Substitutions in a nanobody modelled against a GNAT family acetyltransferase

A glycine, with no side chain to shield its backbone, is the most distinctive residue of this site. It lies in a loop, beside a patch of strands, on a GNAT family N-acetyltransferase from Bacillota. All structures here are models, and the effects on binding are computed estimates that no experiment has checked.

Target: MITLKEITKDNFWDCIELTVSKDQEDFVTSNAISIAQSKVQPECIPLAIYHHDIMVGFVMYCLDVDDNEYWIYRFMIDEKYQNMGYGTQALEQVIERIKEDKTHHNIFVGAHRDGEVAINLYKNFGFEFNGQIFGHEHVMVLTY

Starting nanobody: EVQLVESGGGLVQAGGSLRLSCVASGISIENKIMAWYRQPPGNERDWVATIGKKKPWYADSVKGRFTVSRDNAKNTLYLQMNSLEPEDTATYYCWDNKEDIWGQGTLVTVSS

Here is the predicted structure of the unmutated complex.
């Protein structure tokens, strides 16, 4: 069972030590940078992803103040725990949290075009490319 | 077969207006994500506007001046361009998300 937990002094060092494969390093902002960002952008909500008592990943979502839309800014599963369904379960829970806000109807995520695993995961939840590009990331949107 | 055909480009004075059309065939555009891009001479293709399922999105450079819309009965996507500037000079392309296809483009030239 996947649970999402706040970042605390007790789990911070475990969180920033999570790693992705070398293939994925160019597509993933470090968790340390993401947690630091949440300090100055309090609308960004960083969460550790747990399978029982084991930290397996990290996610940060945000109600972006510039466009008033929900974004999943960061999403990673540690390479040791990939392909075990944890990404799917975590994304489902994040989406359900965002959907509790009935005043919004879109969720956005940026994806590197070469990040096929992440793109396929997002497509399975109904995300579609919307044509926007920010740097090396192509924007996908889920409309509900 | 799926096709997108842009039209409505031309020469216009700065401050003027144009409406571009993108007629789709082989697909329905209703409730689809579609977009307009532009390629200025000698530059990369830039995103301009997207019409989503519930609302449109615009690049900062065109926000407030351009409007994207669709007519489901005519299966046509529109780009209304107002307050045109010389920097808007480009070939404009229509893009369909689902099939990942492009039209042939229509040239817009804005003279000072």
């Amino acid at each position: 069972m996947i649970t999402l937990k706040e970042i605390t002094k007790d789990n911070f060092w475990d969180c920033i030590e999570l790693t992705v494969s070398k293939d994925q390093e160019d597509f993933v902002t470090s968790n340390a940078i993401s947690i630091a960002q949440s300090k100055v952008q309090p609308e960004c909500i960083p969460l550790a992803i747990y399978h029982h008592d084991i930290m397996v990943g990290f996610v940060m979502y945000c109600l972006d103040v510039d466009d008033n839309e929900y974004w999943i800014y960061r999403f990673m599963i540690d390479e040791k725990y990939q392909n075990m369904g944890y990404g799917t379960q975590a994304l489902e829970q994040v989406i359900e949290r965002i959907k509790e806000d009935k005043t919004h109807h879109n969720i956005f995520v940026g994806a590197h075009r070469d990040g096929e695993v992440a793109i396929n995961l997002y497509k399975n939840f109904g995300f579609e490319f919307n044509g926007q590009i920010f740097g090396h990331e192509h924007v996908m949107v889920l409309t509900y | 077969e799926v096709q997108l055909v842009e039209s409505g480009g031309g020469l216009v004075q700065a401050g003027g207006s144009l409406r571009l059309s993108c007629v789709a065939s082989g697909i329905s555009i209703e409730n689809k994500i579609m977009a307009w891009y532009r390629q200025p001479p000698g530059n990369e293709r830039d995103w301009v506007a997207t019409i989503g399922k519930k609302k449109p999105w615009y690049a900062d450079s065109v926000k407030g001046r351009f409007t994207v819309s669709r007519d489901n009965a005519k299966n046509t996507l529109y780009l209304q361009m107002n307050s045109l500037e010389p920097e808007d000079t480009a070939t404009y392309y229509c893009w369909d998300n689902k099939e990942d296809i492009w039209g042939q483009g229509t040239l817009v030239t804005v003279s000072s």

Numbering runs sequentially along each chain and follows no antibody scheme. The glycine is target Gly131, in the loop from Glu128 to Gln132. Nanobody framework residues Tyr37 and Trp47 rest against it, and all three CDRs contact the loop. CDR2 also reaches the strands, where its Trp57 lies on target Phe108 and Val141. Every substitution is in the nanobody, and each mutant is compared with the incumbent, the best design so far.

The first mutant is Trp95Met, in CDR3, where the tryptophan lies across target Phe129, Asn130 and Gly131. It is predicted to bind far worse, and no reliable complex emerges. A thin, flexible methionine probably cannot cover the loop as a flat indole does.

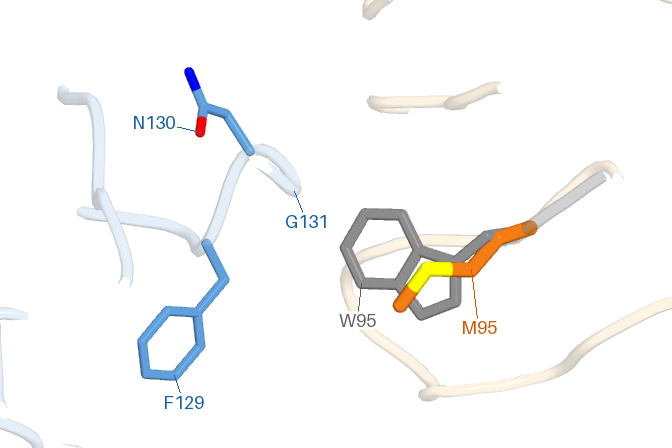
Trp95Met overlaid on the incumbent's pose by target Phe129, Asn130 and Gly131, with the old side chain gray, the new one orange and the target blue. Throughout, dashed lines are the polar contacts of just the one model drawn; the description keeps to bonds found in a majority of the models.

Asn31Arg changes a CDR1 residue with no lasting hold on the target. The predicted effect is negative, and the nanobody's placement becomes uncertain. The contacts do not explain why.

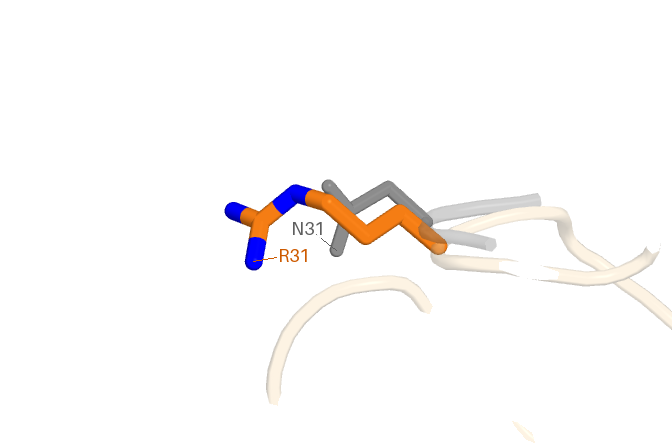
Asn31Arg, with no target residue near enough to draw.

In CDR3, Asn97Asp replaces an amide that hydrogen bonds to the backbone of target Phe129. The predicted loss is large, with no dependable binding mode. Aspartate has the same shape but cannot donate a hydrogen bond, and its charge may clash with nearby target Glu128.

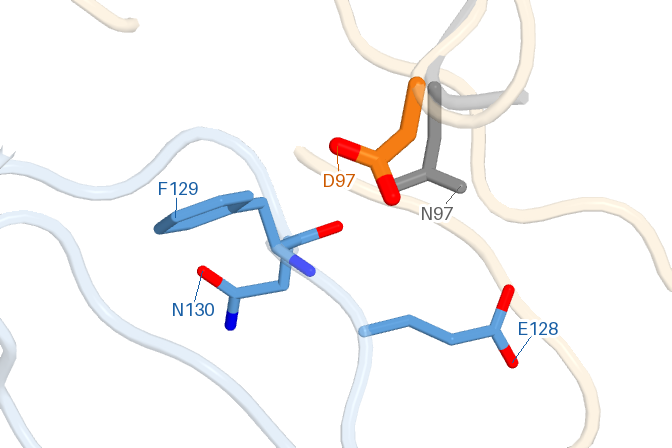
Asn97Asp overlaid on the incumbent's pose by target Glu128, Phe129 and Asn130.

Trp95Leu puts a branched aliphatic group in place of the ring covering target Phe129 to Gly131. This mutant is far inferior by the score and cannot be placed with confidence. Hydrophobicity alone seems insufficient here.

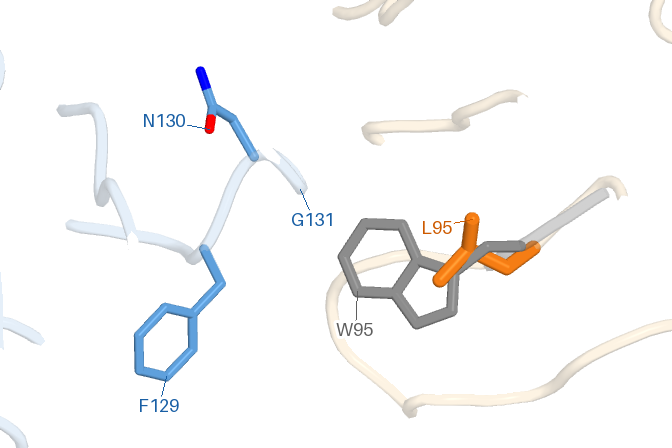
Trp95Leu overlaid on the incumbent's pose by target Phe129, Asn130 and Gly131.

Thr50Arg, Lys55Tyr and Asn97Leu come together. In CDR2, Thr50 hydrogen bonds to the backbone of target Asn130 and Lys55 forms a salt bridge with target Glu69, while Asn97 holds the Phe129 backbone. The set is predicted to be very harmful, and the pose is unresolved. Each change disturbs a polar contact, so none can be blamed alone.

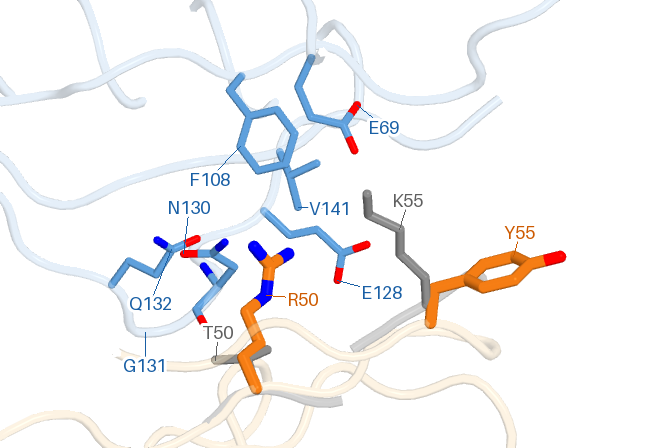
Thr50Arg and Lys55Tyr overlaid on the incumbent's pose near target Glu69, Phe108 and Asn130.

Lys54Thr shortens a CDR2 residue that leans on target His105 and Thr143 and hydrogen bonds to the backbone of Tyr144. It is predicted to bind better and becomes the incumbent. The threonine exchanges those contacts for a hydrogen bond to target Asn106, perhaps at less cost than ordering a long lysine.

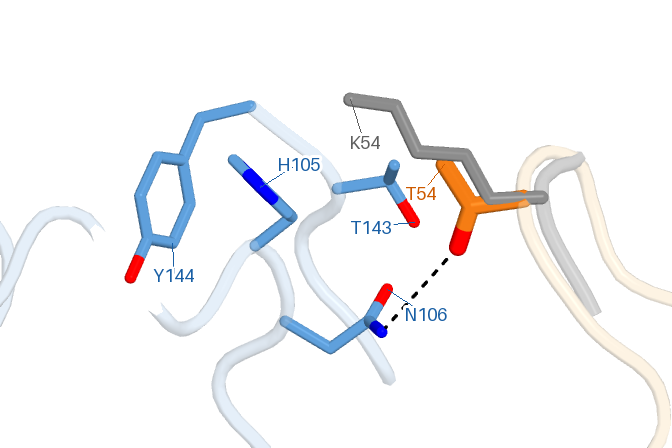
Lys54Thr with target His105, Asn106, Thr143 and Tyr144.

Trp95Leu returns on this new background, again removing the indole from the target's glycine loop. A large predicted loss follows, without a credible pose. The change in CDR2 apparently cannot make up for the missing ring.

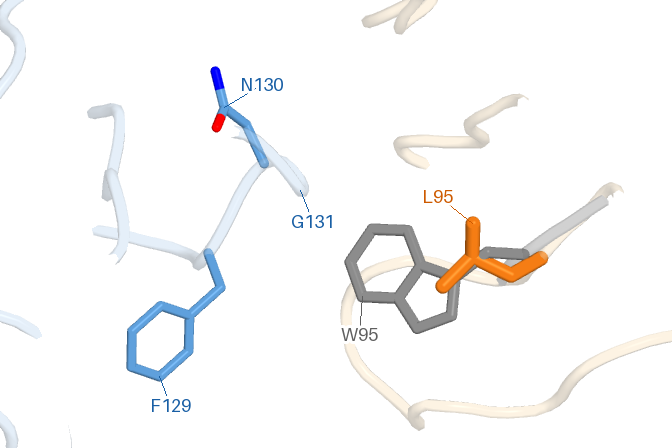
Trp95Leu overlaid on the Thr54 design's pose by target Phe129, Asn130 and Gly131.

Asn97Ser offers a hydroxyl in place of the amide bonded to the target's Phe129 backbone. The predicted effect is positive, and the serine is carried forward with Thr54. The hydrogen bond persists, so the advantage may come from making it with a smaller group that fits more easily.

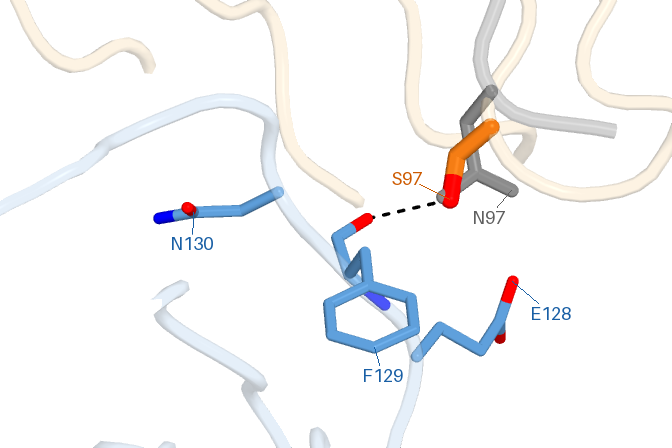
Asn97Ser with target Glu128, Phe129 and Asn130.

Ile33Phe enlarges the CDR1 residue that sits against target Glu128 and Asn130. The mutant is inferior by the score. The ring keeps those neighbours and also reaches target Val141, but its bulk may crowd a space that isoleucine already fills.

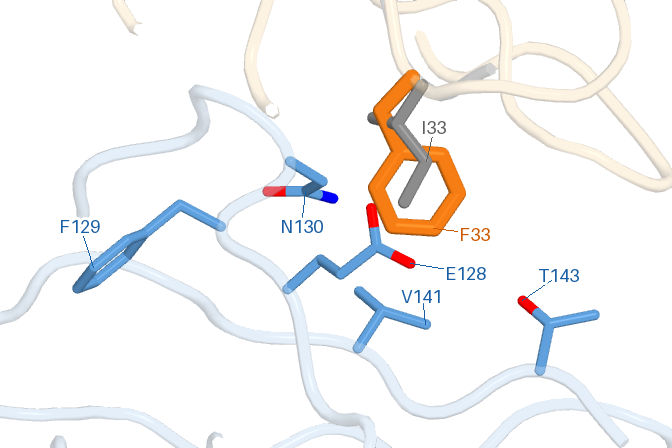
Ile33Phe with target Glu128, Asn130, Val141 and Thr143.

The next mutant combines Ser28Thr and Glu30Asp, at CDR1 positions with no consistent target contact, with Thr54Leu, which replaces the partner of target Asn106. Together they are predicted to be harmless but bring no real gain, so the incumbent stays. The CDR1 pair remains unengaged, and leucine settles against target His105 and Thr143. That packing may compensate for the lost hydrogen bond.

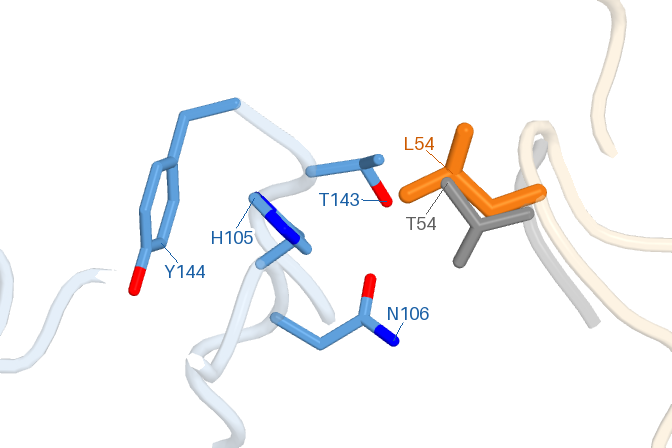
Thr54Leu with target His105, Asn106, Thr143 and Tyr144.

Ser97Ala removes the hydroxyl that bonds to the backbone of target Phe129. It is predicted to bind worse. Alanine only grazes Phe129, which suggests that being small is not enough and the hydrogen bond itself matters.

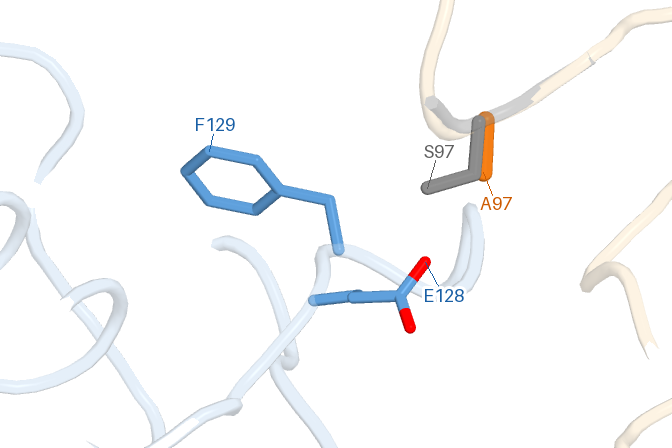
Ser97Ala with target Glu128 and Phe129.

With Lys55Asn, a neutral amide replaces the charge paired with target Glu69. The result is a predicted loss. Asn55 hydrogen bonds to target Asn106, while nanobody Thr54 loses its own bond to that residue. In effect, the salt bridge seems to be surrendered for a contact the nanobody already had.

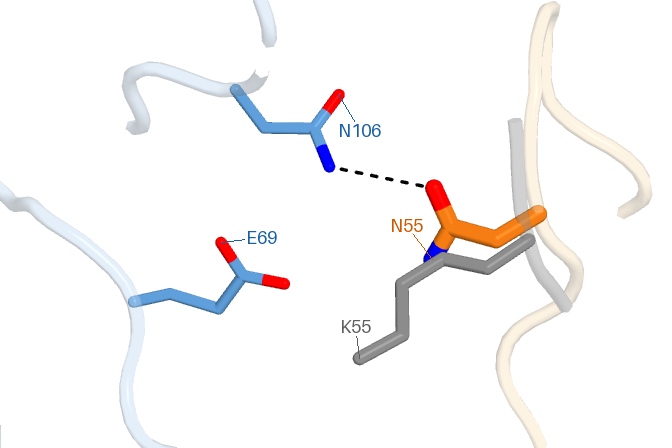
Lys55Asn with target Glu69 and Asn106.

Ile33Glu, Lys55Phe and Ser97Thr alter, respectively, the packing on target Glu128 and Asn130, the salt bridge to Glu69 and the bond to Phe129. The predicted effect is strongly negative, and no trustworthy arrangement is found. A carboxylate beside Glu128 and the missing lysine are plausible causes, but their effects cannot be separated from the threonine's.

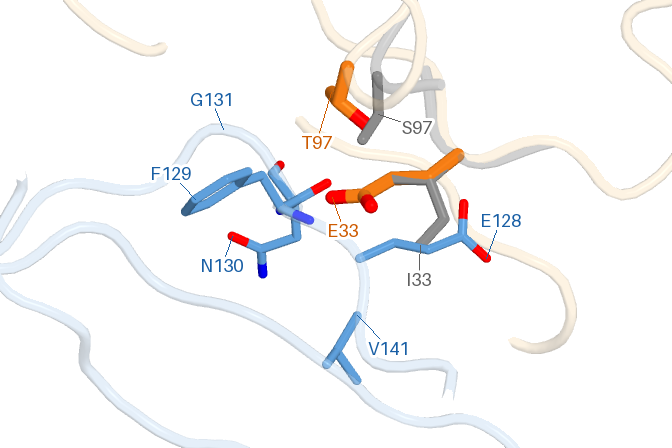
Ile33Glu and Ser97Thr overlaid on the incumbent's pose near target Glu128, Phe129 and Asn130.

Thr50Val, Thr54Ser and Ser97Arg change the residues that hydrogen bond to target Asn130, Asn106 and Phe129. This mutant is predicted to bind much worse, and its orientation is undetermined. Valine lacks a hydroxyl and arginine may be too long, though no substitution is isolated here.

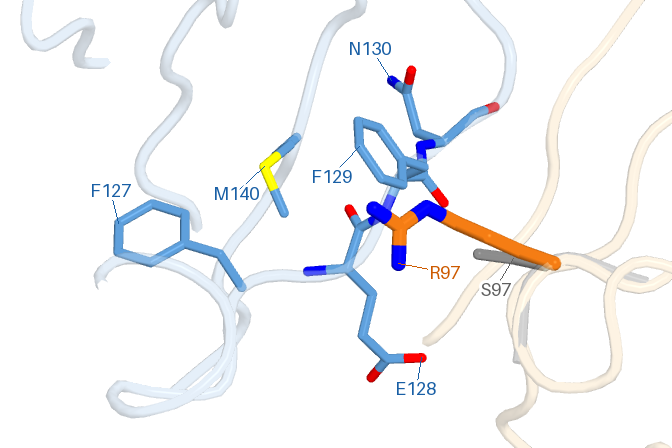
Ser97Arg overlaid on the incumbent's pose near target Glu128, Phe129 and Met140.

Trp95Met is now tried alongside Thr54 and Ser97, taking the ring off target Phe129 to Gly131. It is far inferior by the score, again with no convincing complex. The need for a broad side chain seems to outlast the improvements elsewhere.

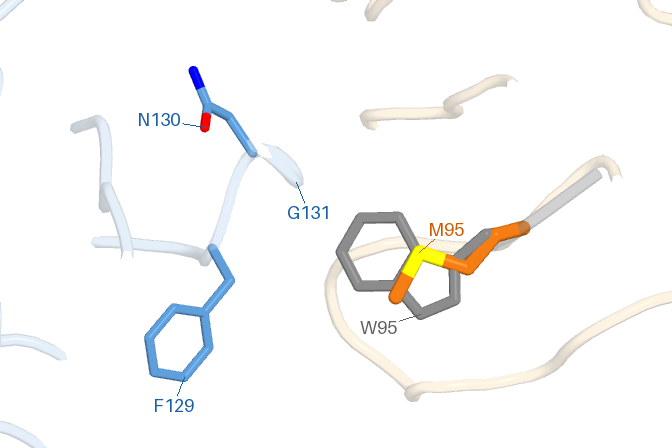
Trp95Met overlaid on the incumbent's pose by target Phe129, Asn130 and Gly131.

Ser28Thr and Lys32Glu, at CDR1 positions that do not steadily touch the target, accompany Thr54Asn at the contact with target Asn106. The combination is superior by the score, and all three enter the incumbent. Asn54 keeps the hydrogen bond and adds packing on target Thr143, while Thr28 and Glu32 stay unengaged. The added packing could explain the gain, but the credit belongs to the set.

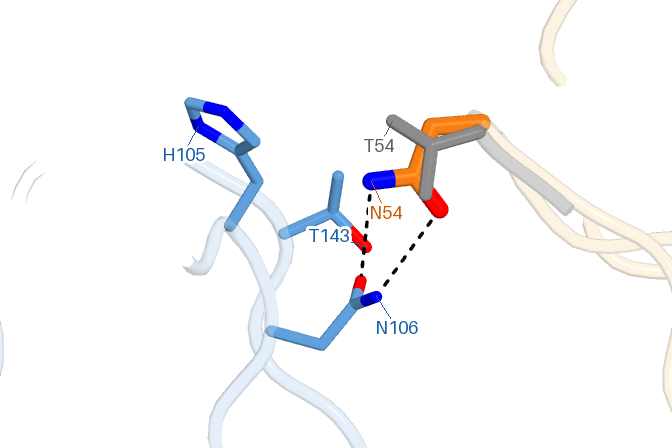
Thr54Asn with target His105, Asn106 and Thr143.

Ser97Glu puts a longer, acidic side chain where the hydroxyl meets the target's Phe129 backbone. It is predicted to be very harmful, leaving the pose in doubt. Like aspartate, glutamate cannot donate a hydrogen bond and may be repelled by target Glu128.

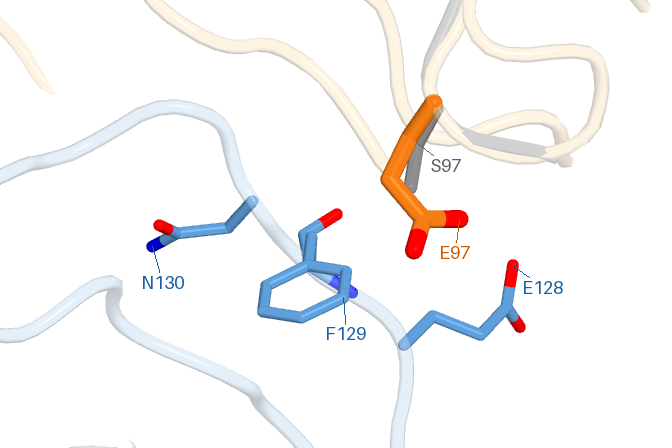
Ser97Glu overlaid on the incumbent's pose by target Glu128, Phe129 and Asn130.

Ile33Tyr places a phenol at the position that rests on target Glu128 and Asn130. The predicted loss is large. Tyrosine retains those contacts, reaches target Val141 and hydrogen bonds to Thr143, but nanobody Trp57 loses its packing on Val141. The newcomer probably intrudes on the tryptophan's space, costing more than it adds.

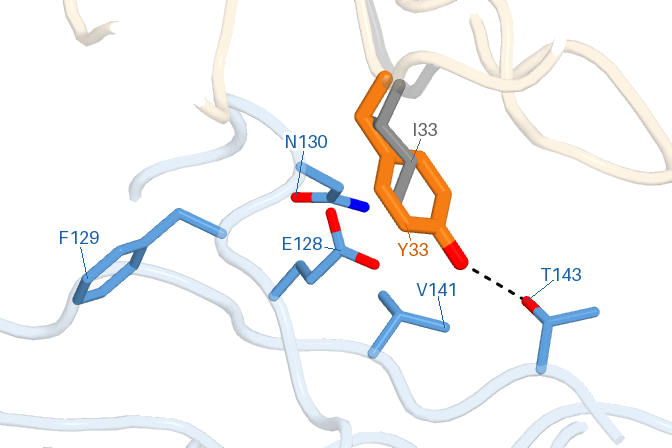
Ile33Tyr with target Glu128, Asn130, Val141 and Thr143.

The best design overall carries Ser28Thr, Lys32Glu, Lys54Asn and Asn97Ser. It is predicted to bind far better than the starting nanobody, and its interface is modelled with confidence.

Final nanobody: EVQLVESGGGLVQAGGSLRLSCVASGITIENEIMAWYRQPPGNERDWVATIGKNKPWYADSVKGRFTVSRDNAKNTLYLQMNSLEPEDTATYYCWDSKEDIWGQGTLVTVSS

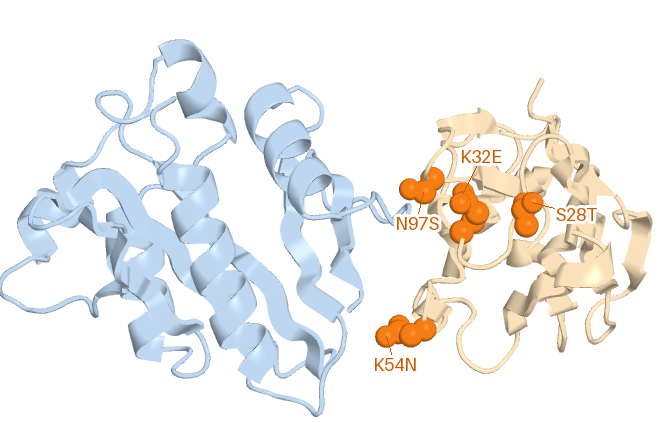
The final complex, with the target pale blue, the nanobody pale orange and side chains that differ from the start as orange spheres.

The predictions favor a binder that covers the target's glycine loop and hydrogen bonds to its backbone. Nanobody position 95 does best with tryptophan, and position 97 with a small, neutral donor, preferably serine, for target Phe129. Position 33 favors the compact isoleucine against target Glu128 and Asn130. Toward the strands, lysine at 55 pairs with target Glu69, while the more tolerant position 54 suits a short polar residue, threonine or asparagine, facing target Asn106.

Nanobody Thr50 bonds to the target's Asn130 backbone and is only changed in company. Tyr37 and Trp47 on target Gly131, Lys53 paired with Glu128, and Trp57 on Phe108 and Val141 complete the interface but are never varied. The models argue against methionine or leucine at 95, acids or alanine at 97, aromatic rings at 33, arginine at 31 and giving up the salt bridge at 55.